# Nanobody mutants against the primase subunit PriL

The target is the DNA primase large subunit PriL from Thermoplasma acidophilum.

Target sequence: MILPDRKQILDRELIRRIADTTISGSGHSDGLSEYASIRKAAFAFVESAVLGDQAYSPIENAELAFIVWILAALDENIITARTIIKARDTVEKQLRLVEHYEDLEEFGSRLGIEISVFGEQIGKDHLYRIGVADFATYASRVTGSKYRLSNQIVREGYVYVDEDVMAKVLREAFVSFMFDTLDQIRKEDAIETIKSVLDDLEKIRESYRKAHNVRMIAGKGDASMFPPCMKEIIKNLESGVNVSHMGRLALASFLHKAGYSEDEIVPYFRNAPDFDENITRYQIKHISGEISGTEYTPPKCETMRSNHLCYMDDDPLCHREWMKHPLTYYEVKRRNRKIR

Starting nanobody, numbered sequentially along the chain: QLQLQESGPGLVKPSETLSLTCTVSGGSISSGGYYWGWIRQPPGKGLEWIGHIYYSGRTYYNPSLENRVTISVDTSKNQFSLKLSSVTAADTAVYYCARETYLSSFDYRGQGTLVTVSS

Modelled complex:
Amino acid sequence: MILPDRKQILDRELIRRIADTTISGSGHSDGLSEYASIRKAAFAFVESAVLGDQAYSPIENAELAFIVWILAALDENIITARTIIKARDTVEKQLRLVEHYEDLEEFGSRLGIEISVFGEQIGKDHLYRIGVADFATYASRVTGSKYRLSNQIVREGYVYVDEDVMAKVLREAFVSFMFDTLDQIRKEDAIETIKSVLDDLEKIRESYRKAHNVRMIAGKGDASMFPPCMKEIIKNLESGVNVSHMGRLALASFLHKAGYSEDEIVPYFRNAPDFDENITRYQIKHISGEISGTEYTPPKCETMRSNHLCYMDDDPLCHREWMKHPLTYYEVKRRNRKIR
Amino acid sequence: QLQLQESGPGLVKPSETLSLTCTVSGGSISSGGYYWGWIRQPPGKGLEWIGHIYYSGRTYYNPSLENRVTISVDTSKNQFSLKLSSVTAADTAVYYCARETYLSSFDYRGQGTLVTVSS
Repeated sequence: MILPDRKQILDRELIRRIADTTISGSGHSDGLSEYASIRKAAFAFVESAVLGDQAYSPIENAELAFIVWILAALDENIITARTIIKARDTVEKQLRLVEHYEDLEEFGSRLGIEISVFGEQIGKDHLYRIGVADFATYASRVTGSKYRLSNQIVREGYVYVDEDVMAKVLREAFVSFMFDTLDQIRKEDAIETIKSVLDDLEKIRESYRKAHNVRMIAGKGDASMFPPCMKEIIKNLESGVNVSHMGRLALASFLHKAGYSEDEIVPYFRNAPDFDENITRYQIKHISGEISGTEYTPPKCETMRSNHLCYMDDDPLCHREWMKHPLTYYEVKRRNRKIR
Repeated sequence: QLQLQESGPGLVKPSETLSLTCTVSGGSISSGGYYWGWIRQPPGKGLEWIGHIYYSGRTYYNPSLENRVTISVDTSKNQFSLKLSSVTAADTAVYYCARETYLSSFDYRGQGTLVTVSS
């Protein structure tokens, strides 16, 4: 069962040790295997959340702690929301399956909620007692007349509830705990702390894009958010300056991954000296996986540099040690944009 | 019942700073899992998200506006505010303050205030 522990979650040195652990190929159960197993389970949980997998995925406190640091480093509101919702639903199921009522009271105590399992017997199924202030705070987040204070048994500052109401109230308090705890972690500190697994963060972003074909559910970004390398390629194409095959491939795959349709990508190439619309559309279909069945990803920053396509100049984001991919640049720039 | 109310000048000169305050009543701004946001709607156009703030002060901005936007919070007054610098006629809009849930929806919104940018 998850028993929230903010102190453990915020233990930066524990998180660094989990991140830096070498993965055992055989899944050994020694101390190093334990940290590698925690890291693997945390990434799997986040990935399942972004894929929309509804399967119950039990996790423990150490996995939850690492999940929070993954979310802080990603700093993507949609990924954060989906992951916290999946954790909320996991906690709700665990609360309904509690064998020892002391664990329920401890769970409430760690969330700062006044809850008692062995309160006065009120009604047939009303075994739980919650402070009225805590009930009012969290029950308001749950849809339905059953959860309104006016429909509850209230005595001397306490609300007496069944298992369903208890689980829903505590899950919403867990959501607040997760957001409050996540807010205490600076993105820069998260990235530095788990820097050994930043490639795995990119895999999470790729899984989200692939599974949902969302291209940012809040809509596409605009060219102001593109990395300098892609802006330079676009500028050269618009000016009729020759752009290498690798440069064109990098741009087309970047625009595709950024959510641009074939019809939106083609115009970027129209001023190229050797432009052929039919060839260009075929290449875009190939990159998108429409023909090959495999989507092409734009090159990493290292490959862009080795092909003389990097134009980082004095861009502060490109100069970050962890900036390894043009799509990562784009996602960071879009992070402050939310269209609802 | 929670209520949000925008306040500030309705007329702003070009190049100056638009400044709005949202006063929250009937509930606390210090609510984990909620964000306090600004949205605008230019005449005849769709809604545009400007940004939001967590009650701790952590901000998130629309990248298209981020160089001109500052959102701040005063928990002791139960208020949060918007400053938009270097305004032009394109910034003329109805401005709304809102509470954003962790389910990515706006469950409470102010009635809106028209801000006109004009010489």

All structures and binding effects here are computed, not measured.

## Mutant 1

The binder swaps are Tyr55→His/Ser104→Gly, with the starting design as the reference. Tyr55 in CDR2 hydrogen-bonds to target Asp180, while Ser104 in CDR3 has no lasting contact.

The mutant ranks about level, so the reference stays. It docks differently, with His55 keeping the Asp180 bond and the Gly104 backbone bonding to target Arg320. Histidine can also donate a hydrogen bond, which probably lets it stand in for tyrosine.

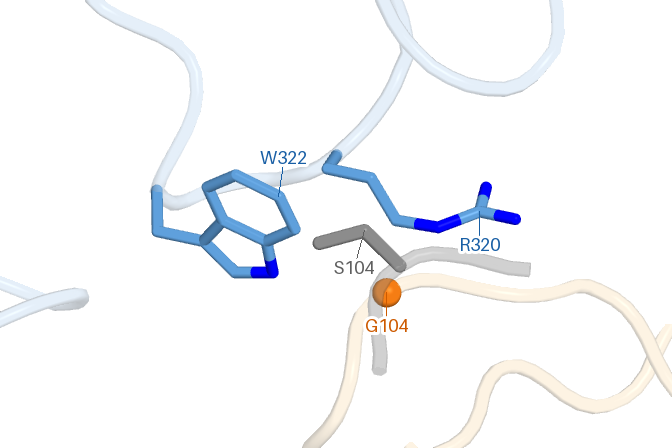
Ser104→Gly near target Arg320 and Trp322, with the old binder overlaid on the new pose, the old side chain gray, the new residue orange and the target blue. Here and below, any dashes link polar atoms that lie close in one sampled model; the text follows the consensus of the predictions, so the two can differ.

## Mutant 2

Ser104→Gly/Ser105→Asp changes two CDR3 serines, neither steadily touching the target.

The ranking is essentially unchanged. In a shifted pose, Gly104 grazes target His245, and Asp105 lies near the like-charged target Asp274. Binder Tyr34 gains hydrogen bonds to target Thr137 and Ser140, while binder Arg58 and Tyr102 lose some contacts. These gains and losses may cancel.

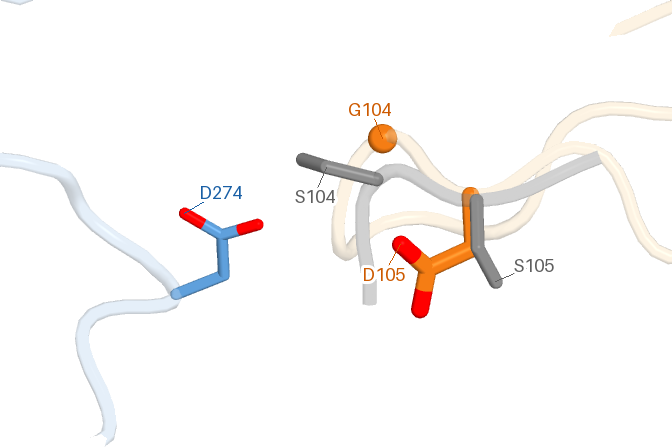
Ser104→Gly/Ser105→Asp beside target Asp274.

## Mutant 3

Tyr102→Trp/Ser104→Gly alters CDR3. Ser104 has no steady partner, but Tyr102 rests against target Ile85, Val175 and Phe179 and hydrogen-bonds to Arg88 and Glu172.

This mutant ranks far lower and yields no reliable pose. Since Gly104 is tolerated in the earlier mutants, tryptophan is the likelier cause: it lacks the hydroxyl and may be too bulky for this hydrophobic patch.

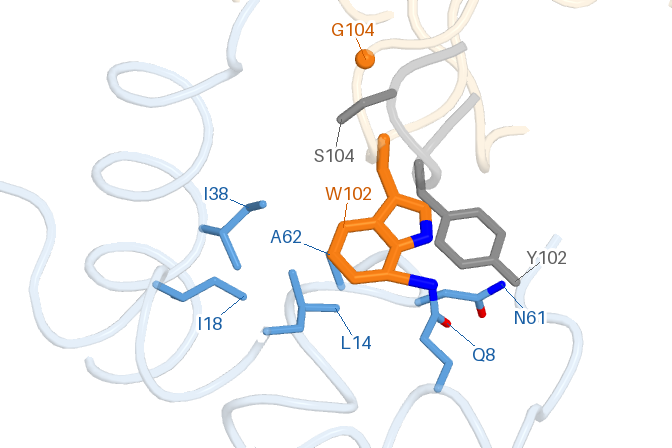
Tyr102→Trp/Ser104→Gly with target Leu14, Ile18 and Ile38.

## Mutant 4

Arg58→Trp/Ser104→Gly pairs the same glycine with a CDR2 swap. Binder Arg58 lies against target Asp183 and hydrogen-bonds to the backbone of Asp183 and Ile185.

The pair is predicted to destabilize the complex severely, and the binder cannot be placed with confidence. A rigid indole probably cannot reproduce the bonds made by arginine's long, flexible side chain.

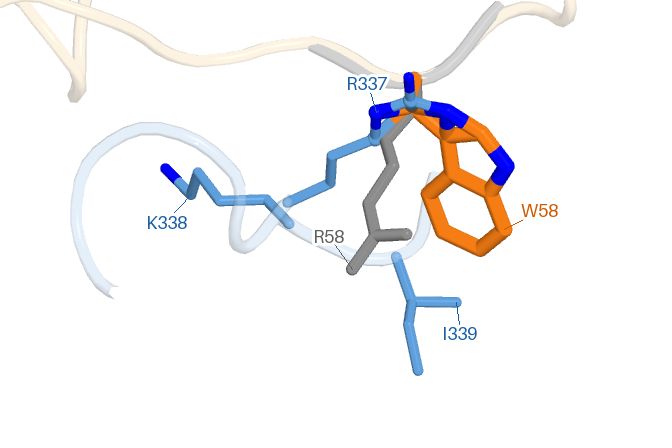
Arg58→Trp with target Arg337, Lys338 and Ile339.

## Mutant 5

The swaps are Arg58→Gln/Thr59→Asn/Tyr102→Val. Binder Arg58 holds the target backbone, Tyr102 covers the patch around target Phe179, and Thr59 in CDR2 has no regular contact.

The mutant comes out far behind in the prediction, without a dependable pose. Glutamine shortens the reach at 58 and valine removes the ring at 102. Either could be responsible, and Asn59 cannot be excluded.

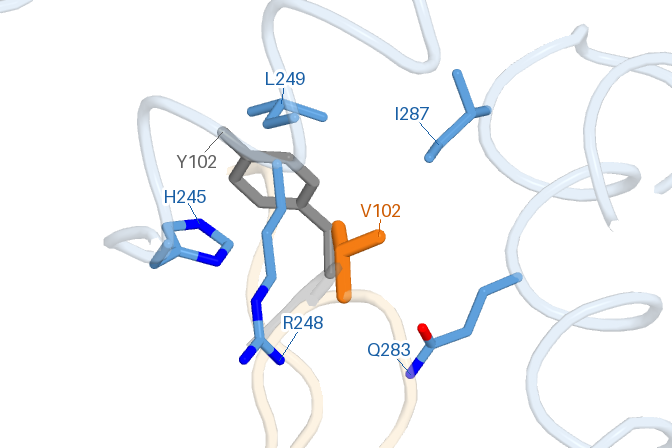
Tyr102→Val with target His245, Arg248 and Leu249.

## Mutant 6

Tyr55→His/Tyr60→Arg/Ser104→Gly/Ser105→Tyr spans CDR2 and CDR3. Tyr55 bonds to target Asp180, Tyr60 only brushes target Asp75 and Asn77, and neither serine is steadily engaged.

The combination ranks higher and becomes the reference. The pose shifts, His55 retains the Asp180 bond, and Arg60 forms a salt bridge with Asp75. Gly104 and Tyr105 find no steady partners, and binder Tyr102 loses its bond to target Glu172. The new charge pair is the most plausible source of the gain, though it is not tested alone.

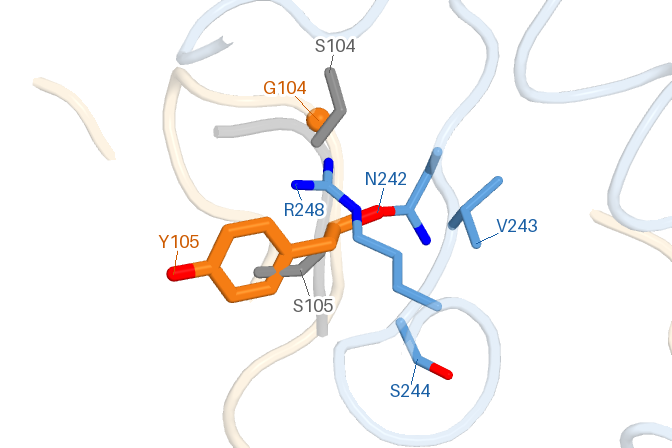
Ser104→Gly/Ser105→Tyr with target Asn242, Val243, Ser244 and Arg248.

## Mutant 7

Asn62→Lys replaces a binder framework residue that has no persistent contact with PriL.

The swap is predicted to diminish binding and is dropped. The binder docks differently, yet Lys62 also lacks a steady partner, so its contacts do not explain the loss.

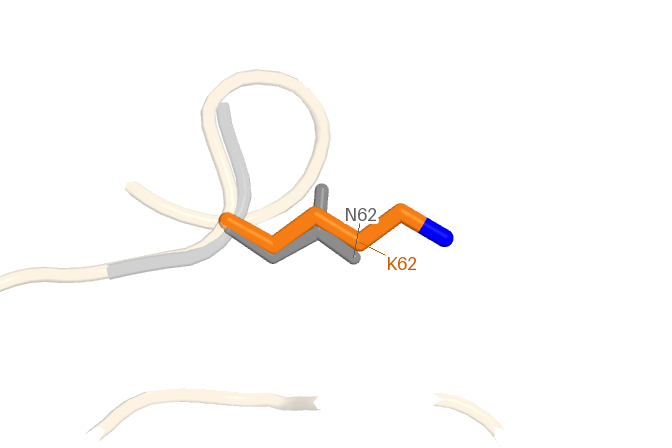
Asn62→Lys, with no target residue near enough to draw.

## Mutant 8

Asn62→Glu/Tyr105→Trp/Tyr108→His changes one framework and two CDR3 residues, none in steady contact with the target.

This mutant comes out ahead in the prediction and is the new reference. Trp105 nestles among target Arg248, Leu249, Ala252, Gln283 and Ile287, while Glu62 and His108 remain unengaged. Binder Ile39 and Phe106 now reach target Ile279, and binder Leu103 meets target His245. The larger indole probably fills this partly hydrophobic site between helices better than tyrosine, although the other swaps may contribute.

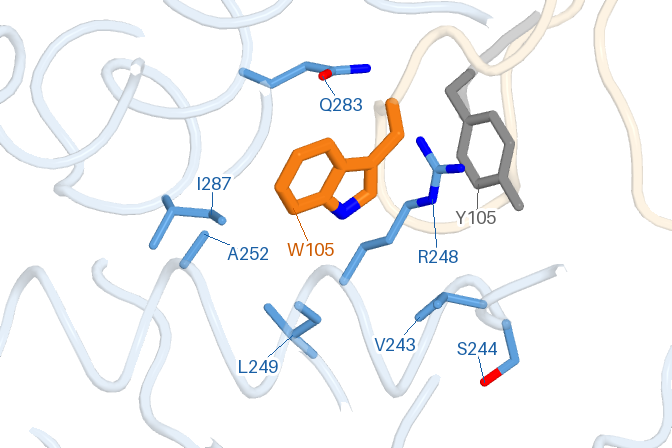
Tyr105→Trp among target Arg248, Leu249, Ala252, Gln283 and Ile287.

## Mutant 9

Next comes Tyr54→Phe/Tyr102→Asn/Asp107→Lys. Tyr54 in CDR2 lies against target Phe179, Asp180 and Asp183, bonding to both the side chain and backbone of Asp180. In CDR3, Tyr102 touches target Ala81 and Phe179, and Asp107 touches target His245.

The result ranks far lower, with no trustworthy pose. It loses a bonding hydroxyl, gives up an aromatic ring and reverses a charge at once, and any of these could disrupt the interface.

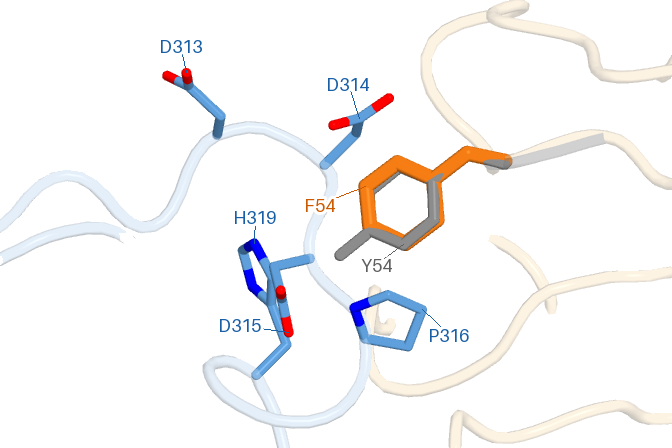
Tyr54→Phe with target Asp313, Asp314, Asp315 and His319.

## Mutant 10

Glu62→Asn/Glu100→His/His108→Pro restores the framework asparagine and alters both ends of CDR3. None of the outgoing residues has a steady target partner.

The swaps are predicted to diminish binding sharply. In a shifted pose, Asn62 touches target Tyr282 and His100 touches target Ser292, but framework Ile39 and Leu47 leave target Ile279, and binder Gln41 trades its bond to target Asn278 for one to His245. Pro108 makes no lasting contact, though its constrained backbone might distort the base of the loop.

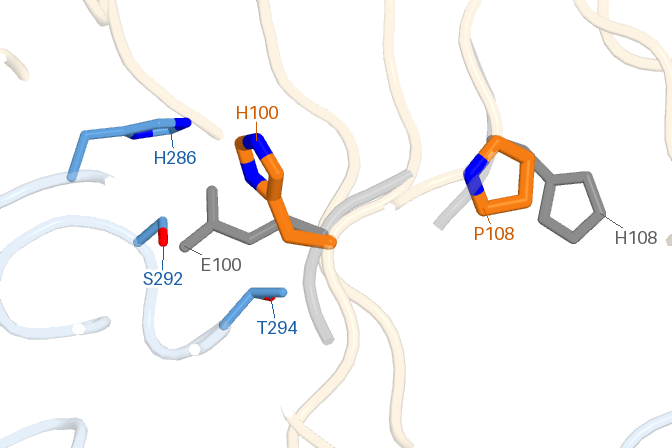
Glu100→His/His108→Pro with target His286, Ser292 and Thr294.

## Mutant 11

In Glu62→Asn/Leu103→Met/His108→Lys, only Leu103 of CDR3 starts with steady contacts. It rests on target Ala81, His245 and Leu249, and its backbone bonds to Tyr296.

The set is predicted to stabilize the complex and becomes the reference. Met103 keeps Ala81, Leu249 and the Tyr296 bond, exchanging His245 for target Ile78. Binder Arg58 also gains contact with target Arg186, while Asn62 and Lys108 have no regular partners. Longer, more flexible methionine may suit this hydrophobic site, but its effect is not isolated.

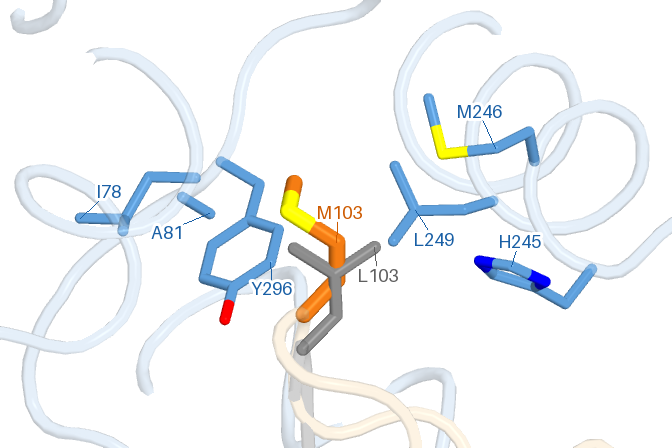
Leu103→Met among target Ile78, Ala81, His245, Leu249 and Tyr296.

## Mutant 12

Gly33→Ile/Trp105→His/Phe106→Ser involves CDR1 and CDR3. Gly33 skims target Phe179, and Trp105 occupies the site around target Leu249. Phe106 leans on target Tyr282 and Gln283, with a backbone bond to the latter.

The mutant falls far behind in the prediction, and its placement is uncertain. Shrinking two adjacent aromatic residues probably removes important packing, and isoleucine may crowd position 33.

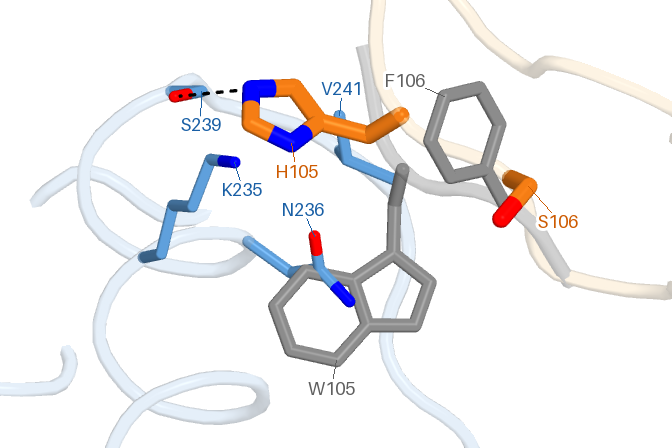
Trp105→His/Phe106→Ser with target Lys235, Asn236, Ser239 and Val241.

## Mutant 13

Thr101→Ser/Lys108→Ser puts two serines into CDR3. Thr101 touches target His245, whereas Lys108 has no steady contact.

This mutant probably ranks lower, and the reference is kept. Ser101 still meets His245 and Ser108 stays unengaged, but binder Trp105 loses contact with target Leu249. Either swap might loosen the loop's fit indirectly.

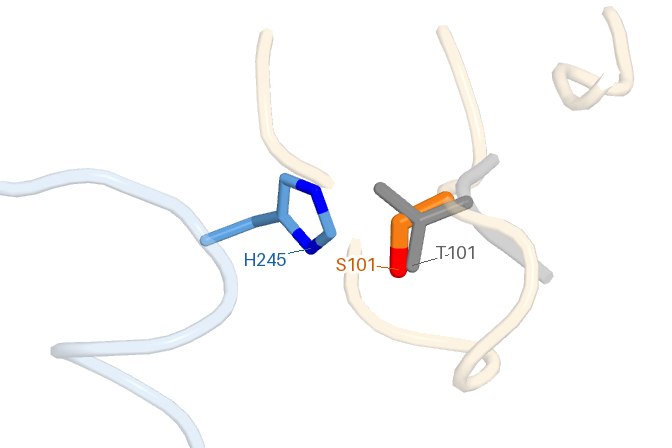
Thr101→Ser beside target His245.

## Mutant 14

The CDR3 swaps are Met103→Leu/Gly104→Ser/Lys108→Pro. Met103 contacts target Ile78, Ala81, Leu249 and Tyr296, Gly104 grazes target His286, and Lys108 has no lasting partner.

Together they are predicted to destabilize the complex greatly. The pose shifts, leaving Leu103 against target Ile85 and neither Ser104 nor Pro108 steadily engaged. Framework Ile39, Gln41 and Leu47 lose packing against target Asn278 and Ile279. Mutant 10 shares both Pro108 and a similar loss, which casts suspicion on proline without isolating it.

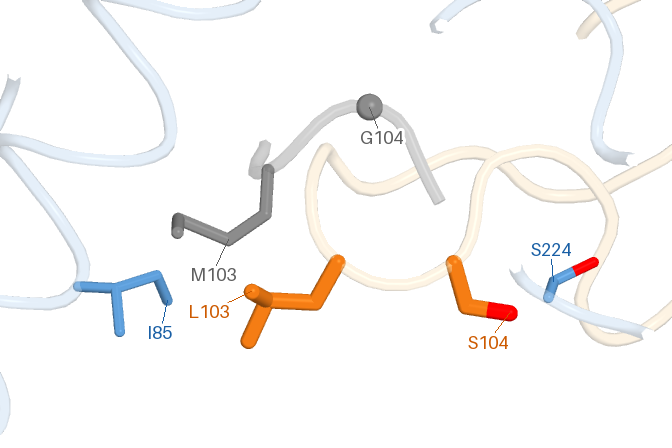
Met103→Leu/Gly104→Ser with target Ile85 and Ser224.

## The final design and what PriL favors

Mutant 11 is the best overall, ranking far higher than the start with a confidently predicted interface. It carries Tyr55→His/Tyr60→Arg/Leu103→Met/Ser104→Gly/Ser105→Trp/Tyr108→Lys.

Final sequence: QLQLQESGPGLVKPSETLSLTCTVSGGSISSGGYYWGWIRQPPGKGLEWIGHIYHSGRTRYNPSLENRVTISVDTSKNQFSLKLSSVTAADTAVYYCARETYMGWFDKRGQGTLVTVSS

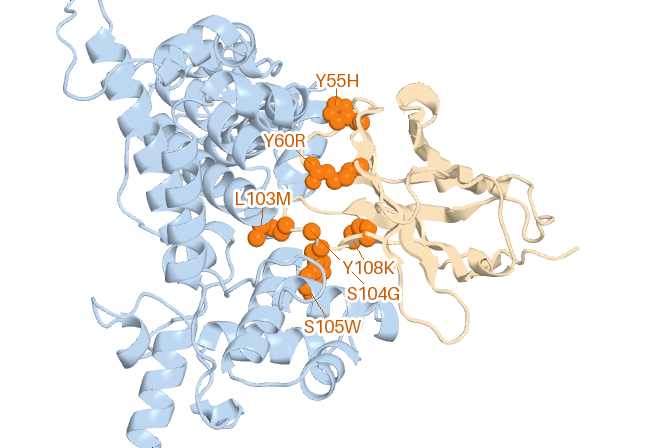
The final complex, with the target pale blue, the binder pale orange and side chains that differ from the start as orange spheres.

The predictions favor a CDR2 that meets PriL's acidic residues with hydrogen-bond donors and positive charge. Binder Tyr54 and either histidine or tyrosine at 55 serve target Asp180, Ser56 and Arg58 serve target Asp183, and Arg60 pairs with target Asp75.

In CDR3 they favor large hydrophobic side chains: Tyr102 against target Phe179, Met103 by target Ile78, Trp105 between target Leu249 and Ile287, and Phe106 against target Tyr282. Glycine is accepted at binder position 104. Framework Ile39, Gln41 and Leu47 extend the interface over target Asn278 and Ile279.

Judging mostly from combined swaps, the predictions disfavor replacing binder Arg58 or Tyr102, shrinking the aromatics at 105 and 106, and placing lysine at 62 or proline at 108.